The target is a bacterial DUF2849 domain-containing protein.

Target sequence: MKKILTANNLLSGKVIYLTSEKKWVENLANAVVFDKQEDSDNALTFADTQINKLQSAYLIDVVLTLDGTPMPISNQELIRAAGPTNYFHGKQTEKN

Starting binder, a 77-residue minibinder: NDPGVSEADIIEAMVALFNYIRQNYDRFESVRSEEDLKRLAGETIESIKRENPGIPPKAIERVVNDFAGSYYYYLFQ

The target's site combines a largely hydrophobic patch around V63, T65, M71 and I73 with a helix bearing N75, L78 and I79. Binder helix 1 covers the patch, while helix 3 lies against the target helix. Every structure and effect described here is predicted, and none is measured. Each design mutates the template, meaning the best binder so far.

## Design 1

Problem: Binder V15 rests on target T65 and M71, and binder S70 hydrogen-bonds to target N75. Give a verdict on V15K with S70D: is predicted binding tighter, looser or the same?

Solution: Tighter, and both mutations enter the template. K15 retains target M71, plausibly through its long carbon stem, while D70 keeps the hydrogen bond. Binder I11 leaves target V63, so the contacts do not explain the gain.

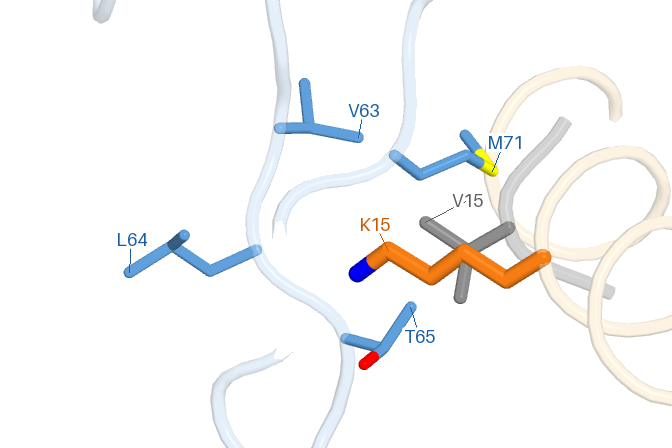
V15K near target V63, T65 and M71, with the old side chain gray, the new one orange and target residues blue. The close-ups each come from a single predicted structure, whose polar contacts are dashed; the text goes by what most predictions agree on, which may be fewer bonds.

## Design 2

Problem: Binder M14 sits against target M71 and I73, E29 meets target F88, and L75 grazes target Q92. Is the M14I, E29K, L75F variant predicted to bind better, worse or the same?

Solution: Far worse, with no reliable placement on the target. Branched isoleucine may fit the patch less well than flexible methionine, though it is not tested alone.

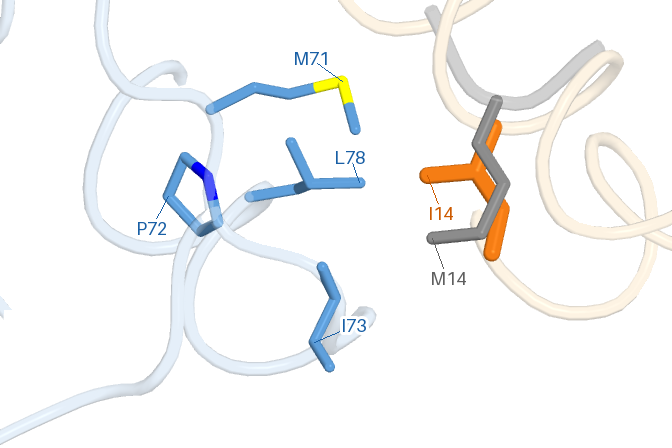
M14I beside target M71, I73 and L78.

## Design 3

Problem: Binder M14 and E29 sit as before, while F67 and Y74 share target I79. Should M14I, E29D, F67Y and Y74I together be considered a predicted gain?

Solution: No, predicted binding falls sharply, and no convincing complex forms. Adding a hydroxyl to one ring and removing the other may spoil the hydrophobic cover over target I79.

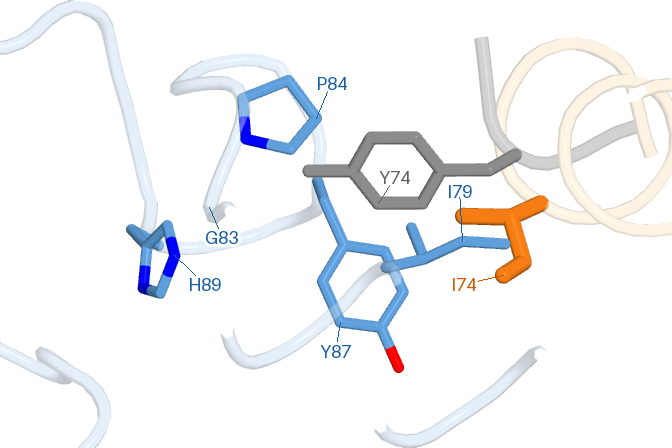
Y74I near target I79, P84 and H89.

## Design 4

Problem: Binder K15 leans on target M71, and R22 forms a salt bridge with target D67. Is the K15I, R22K variant expected to bind more tightly than the template?

Solution: No; modelled binding is weaker. The binder shifts, and I15 reaches target V63, T65 and M71, but K22 finds no lasting partner. The extra packing apparently cannot make up for losing arginine's salt bridge.

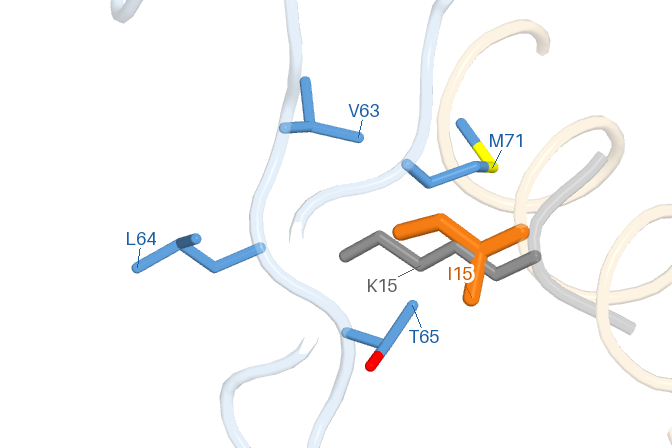
K15I beside target V63, T65 and M71.

## Design 5

Problem: Binder K15 touches target M71, D70 bonds to target N75, and G69 has no stable target contact. What is the predicted effect of K15I, G69A and D70I?

Solution: Negative, strongly so. The binder's position becomes uncertain. Isoleucine at 70 offers the amide of target N75 no polar partner, which may contribute.

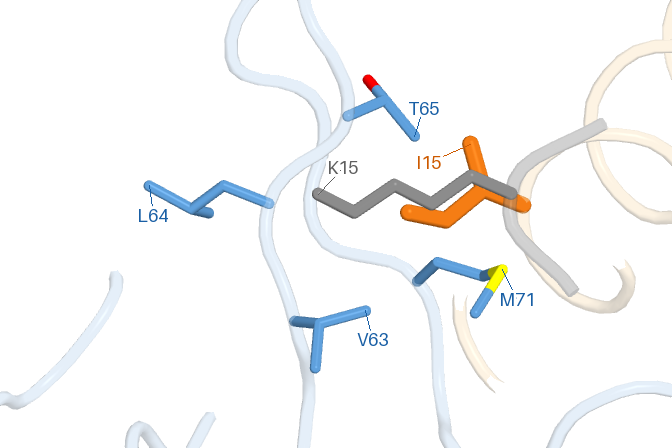
K15I with target V63, L64, T65 and M71.

## Design 6

Problem: Binder R22 pairs with target D67, D70 bonds to target N75, R32 brushes target K91, and L37 lacks a target partner. Is predicted binding preserved with R22D, R32K, L37I and D70R?

Solution: No, it is greatly reduced, leaving no dependable binding mode. The charge reversals are likely culprits, since aspartate at 22 would face the equally negative target D67.

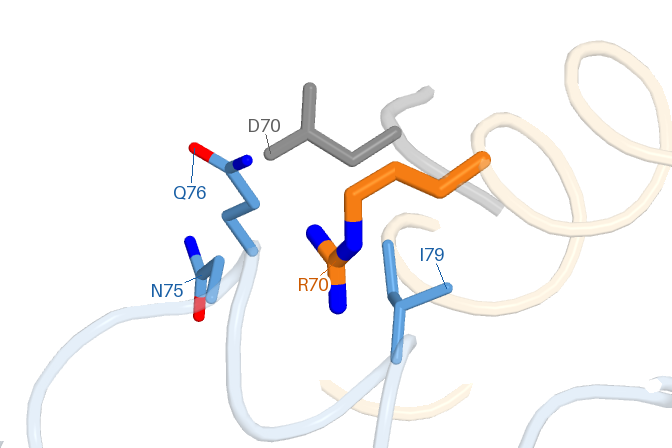
D70R near target N75, Q76 and I79.

## Design 7

Problem: Binder E29, D70 and Y74 contact target F88, N75 and I79 respectively, and R32 skims target K91. Give a verdict on E29D, R32K, D70P and Y74H: tighter, looser or the same predicted binding?

Solution: Much looser, with no trustworthy arrangement. Proline probably disturbs helix 3, and histidine may make a poorer hydrophobic partner than tyrosine.

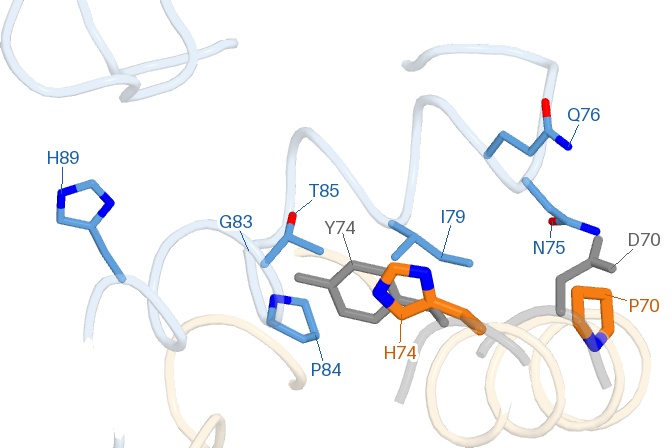
Y74H and D70P near target N75, Q76, I79 and H89.

## Design 8

Problem: Binder K15 lies on target M71, while F28 makes no lasting target contact. Is the K15L, F28R variant predicted to bind better, worse or the same?

Solution: Far worse, and its placement is unresolved. The contacts offer little explanation, though F28 might support the binder's own fold.

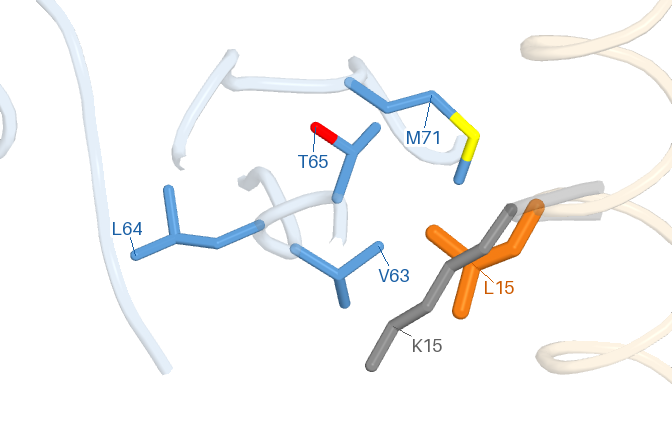
K15L beside target V63, T65 and M71.

## Design 9

Problem: Binder E29 meets target F88, and F67 presses against target N75 and I79. Should E29D with F67A count as a predicted gain?

Solution: No, it is predicted to lose binding heavily, with no credible docking. Alanine likely leaves a hollow where the ring meets the target helix.

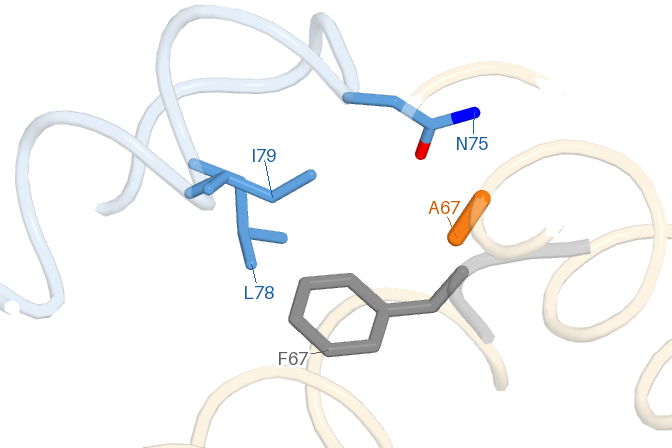
F67A facing target N75, L78 and I79.

## Design 10

Problem: Binder I21 and Y25 only graze target A82, while R27 and G69 have no steady target partner. Is the I21M, Y25R, R27K, G69A variant expected to bind more tightly?

Solution: Yes, modelled binding is tighter, and all four mutations join the template. R25 hydrogen-bonds to the backbone of target A82, and M21 lightly touches target L78 and A82. Arginine's long reach suits an exposed backbone carbonyl, so that bond may help, though no mutation is isolated.

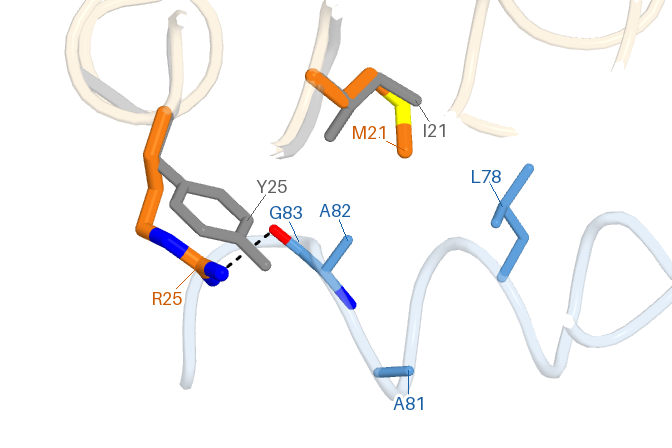
Y25R and I21M near target L78, A82 and G83.

## Design 11

Problem: Binder M14 nestles against target M71 and I73, D66 brushes target N75, and Q77 has no regular target contact. What is the predicted effect of M14Y, D66Y and Q77E?

Solution: Negative, by a wide margin. No reliable complex emerges. Rigid tyrosine at 14, like isoleucine earlier, may not fit the space that methionine fills.

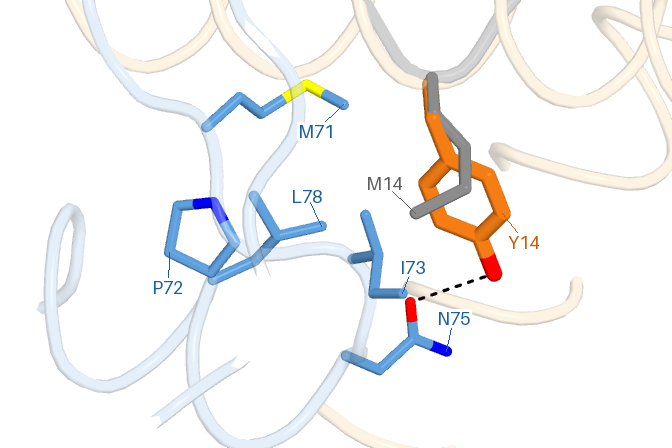
M14Y beside target M71, I73 and L78.

## Design 12

Problem: Binder F18 nests among target L28, T65, T69, M71 and L78, while L75 skims target K91 and Q92. Is predicted binding preserved with F18S and L75Y?

Solution: No, it drops steeply, and the binder cannot be placed with confidence. Small, polar serine probably leaves this largely hydrophobic pocket unfilled.

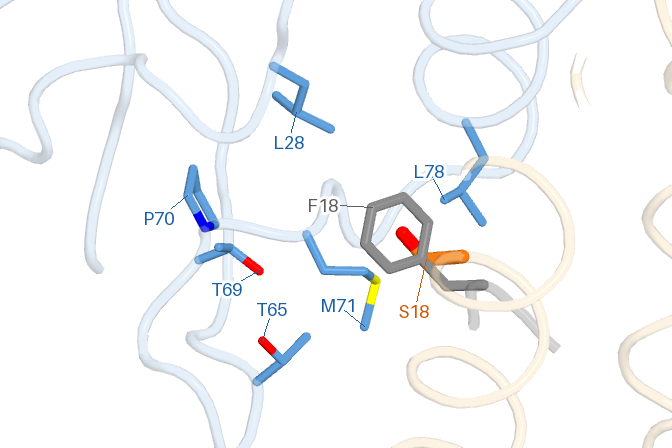
F18S among target L28, T65, T69, M71 and L78.

## Design 13

Problem: Binder D70 hydrogen-bonds to target N75, whereas D2 and V63 lack lasting target contacts. Give a verdict on D2P, V63T and D70S: tighter, looser or the same predicted binding?

Solution: Tighter, and this becomes the template. S70 still touches target N75 but lacks the hydrogen bond. Elsewhere, binder M21 settles onto target A82 and R25 bonds to the backbone of target G83. These gains may compensate, but which mutation brings them is unclear.

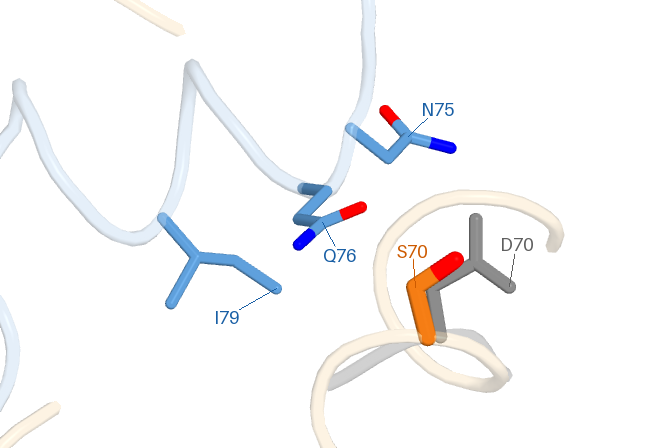
D70S near target N75, Q76 and I79.

## Design 14

Problem: Binder E29 and Y71 share target P84, and Y71 also covers target I79. Binder L75 grazes target Q92, and R32 has no steady partner. Is the E29D, R32D, Y71R, L75A variant predicted to bind better, worse or the same?

Solution: Far worse. The binder shifts, and of the new residues only R71 holds a contact, with target I79. Binder R25 loses target G83, and F67 loses target N75. Giving up the packing on target P84 may unsettle this whole region.

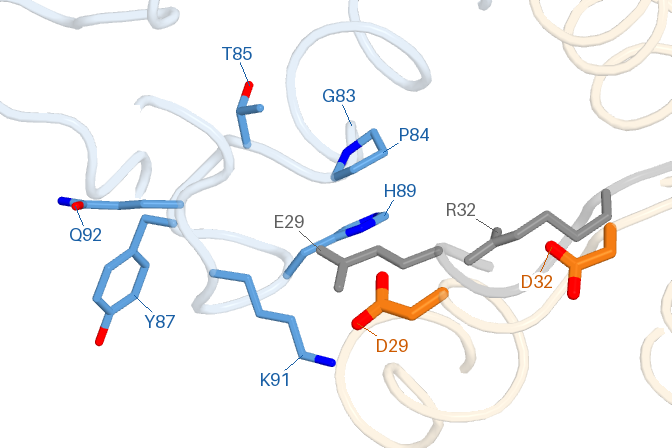
E29D and R32D near target P84, T85 and K91.

## Design 15

Problem: Binder S70 rests on target N75, while G42, T44 and R62 make no persistent target contact. Should G42A, T44V, R62Y and S70D together be considered a predicted gain?

Solution: Yes, predicted binding improves, and all four are kept. D70 hydrogen-bonds to target N75 and Q76, and binder D66 also bonds to target N75, although M21 loses target L78 and R25 loses its bond to target G83. Aspartate suits these amides, yet design 13 improves while removing it. Its value may depend on context, and the other mutations, still without steady contacts, could help indirectly.

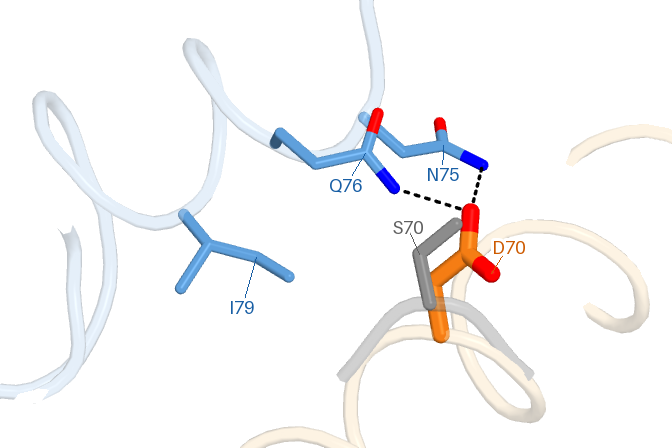
S70D facing target N75, Q76 and I79.

## Design 16

Problem: Binder F18 fills its pocket, R22 engages target D67 and T69, E29 brushes target T85, and F67 covers target N75 and I79. Is the F18K, R22T, E29A, F67M variant expected to bind more tightly?

Solution: No; modelled binding is far weaker. K18 retains only target M71 and L78, T22 lacks the salt bridge, and A29 has no partner. The binder shifts, with M67 adding target L78 and I11 and E12 reaching target T65 and L66. These additions apparently cannot offset the lost bridge and a charge in the hydrophobic pocket.

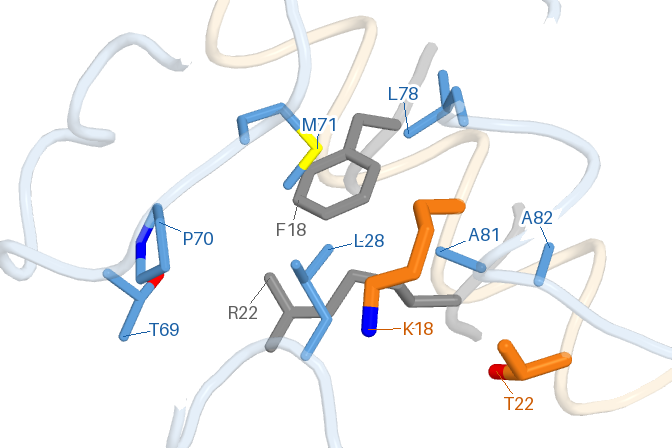
F18K and R22T near target L28, M71, L78 and A82.

## Design 17

Problem: Binder R25 and E29 skim target T85, D66 bonds to target N75, and D70 bonds to target N75 and Q76. What is the predicted effect of R25K, E29Q, D66T and D70K?

Solution: Negative, and markedly so. K25, Q29 and T66 make only glancing contacts, and K70 lies on target N75 without bonding. Binder K15 gains target T65, but F67 loses target N75. Dismantling the hydrogen bonds to the target amides is the likeliest cause.

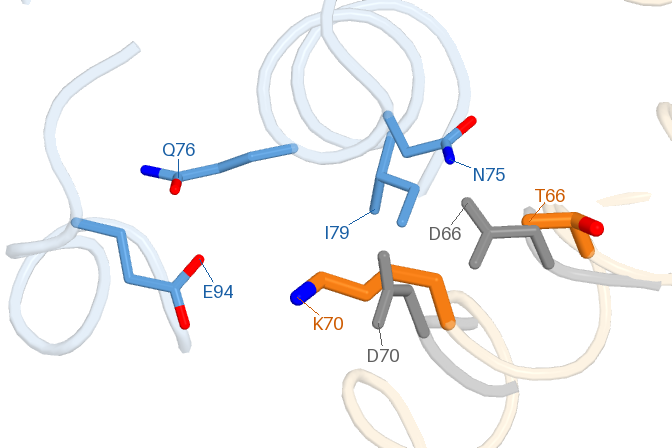
D70K and D66T near target N75, Q76 and I79.

## What the target wants

Design 15 is the best overall, with far better predicted binding than the start. It carries D2P, V15K, I21M, Y25R, R27K, G42A, T44V, R62Y, V63T, G69A and S70D.

Final sequence: NPPGVSEADIIEAMKALFNYMRQNRDKFESVRSEEDLKRLAAEVIESIKRENPGIPPKAIEYTVNDFAADYYYYLFQ

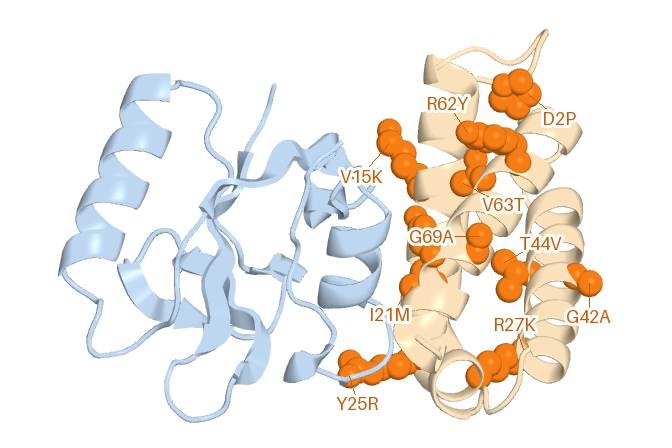
The final complex, with the target pale blue, the binder pale orange and side chains that differ from the start as orange spheres.

Because mutations always come in groups here, preferences at single positions are inferences. On binder helix 1, the predictions favor hydrophobic I11 and flexible M14 over the target's patch, K15 alongside, aromatic F18 in the pocket, and R22 paired with target D67. On helix 3, they favor aromatic F67, Y71 and Y74 around target I79, with hydrogen-bond acceptors D66 and D70 facing target N75. Serine is also tolerated at 70.

The predictions argue against branched or aromatic replacements at binder position 14, polar or charged ones at 18, and any loss of arginine at 22. They also disfavor removing the hydrophobic rings of helix 3, or placing proline, isoleucine or a positive charge at 70.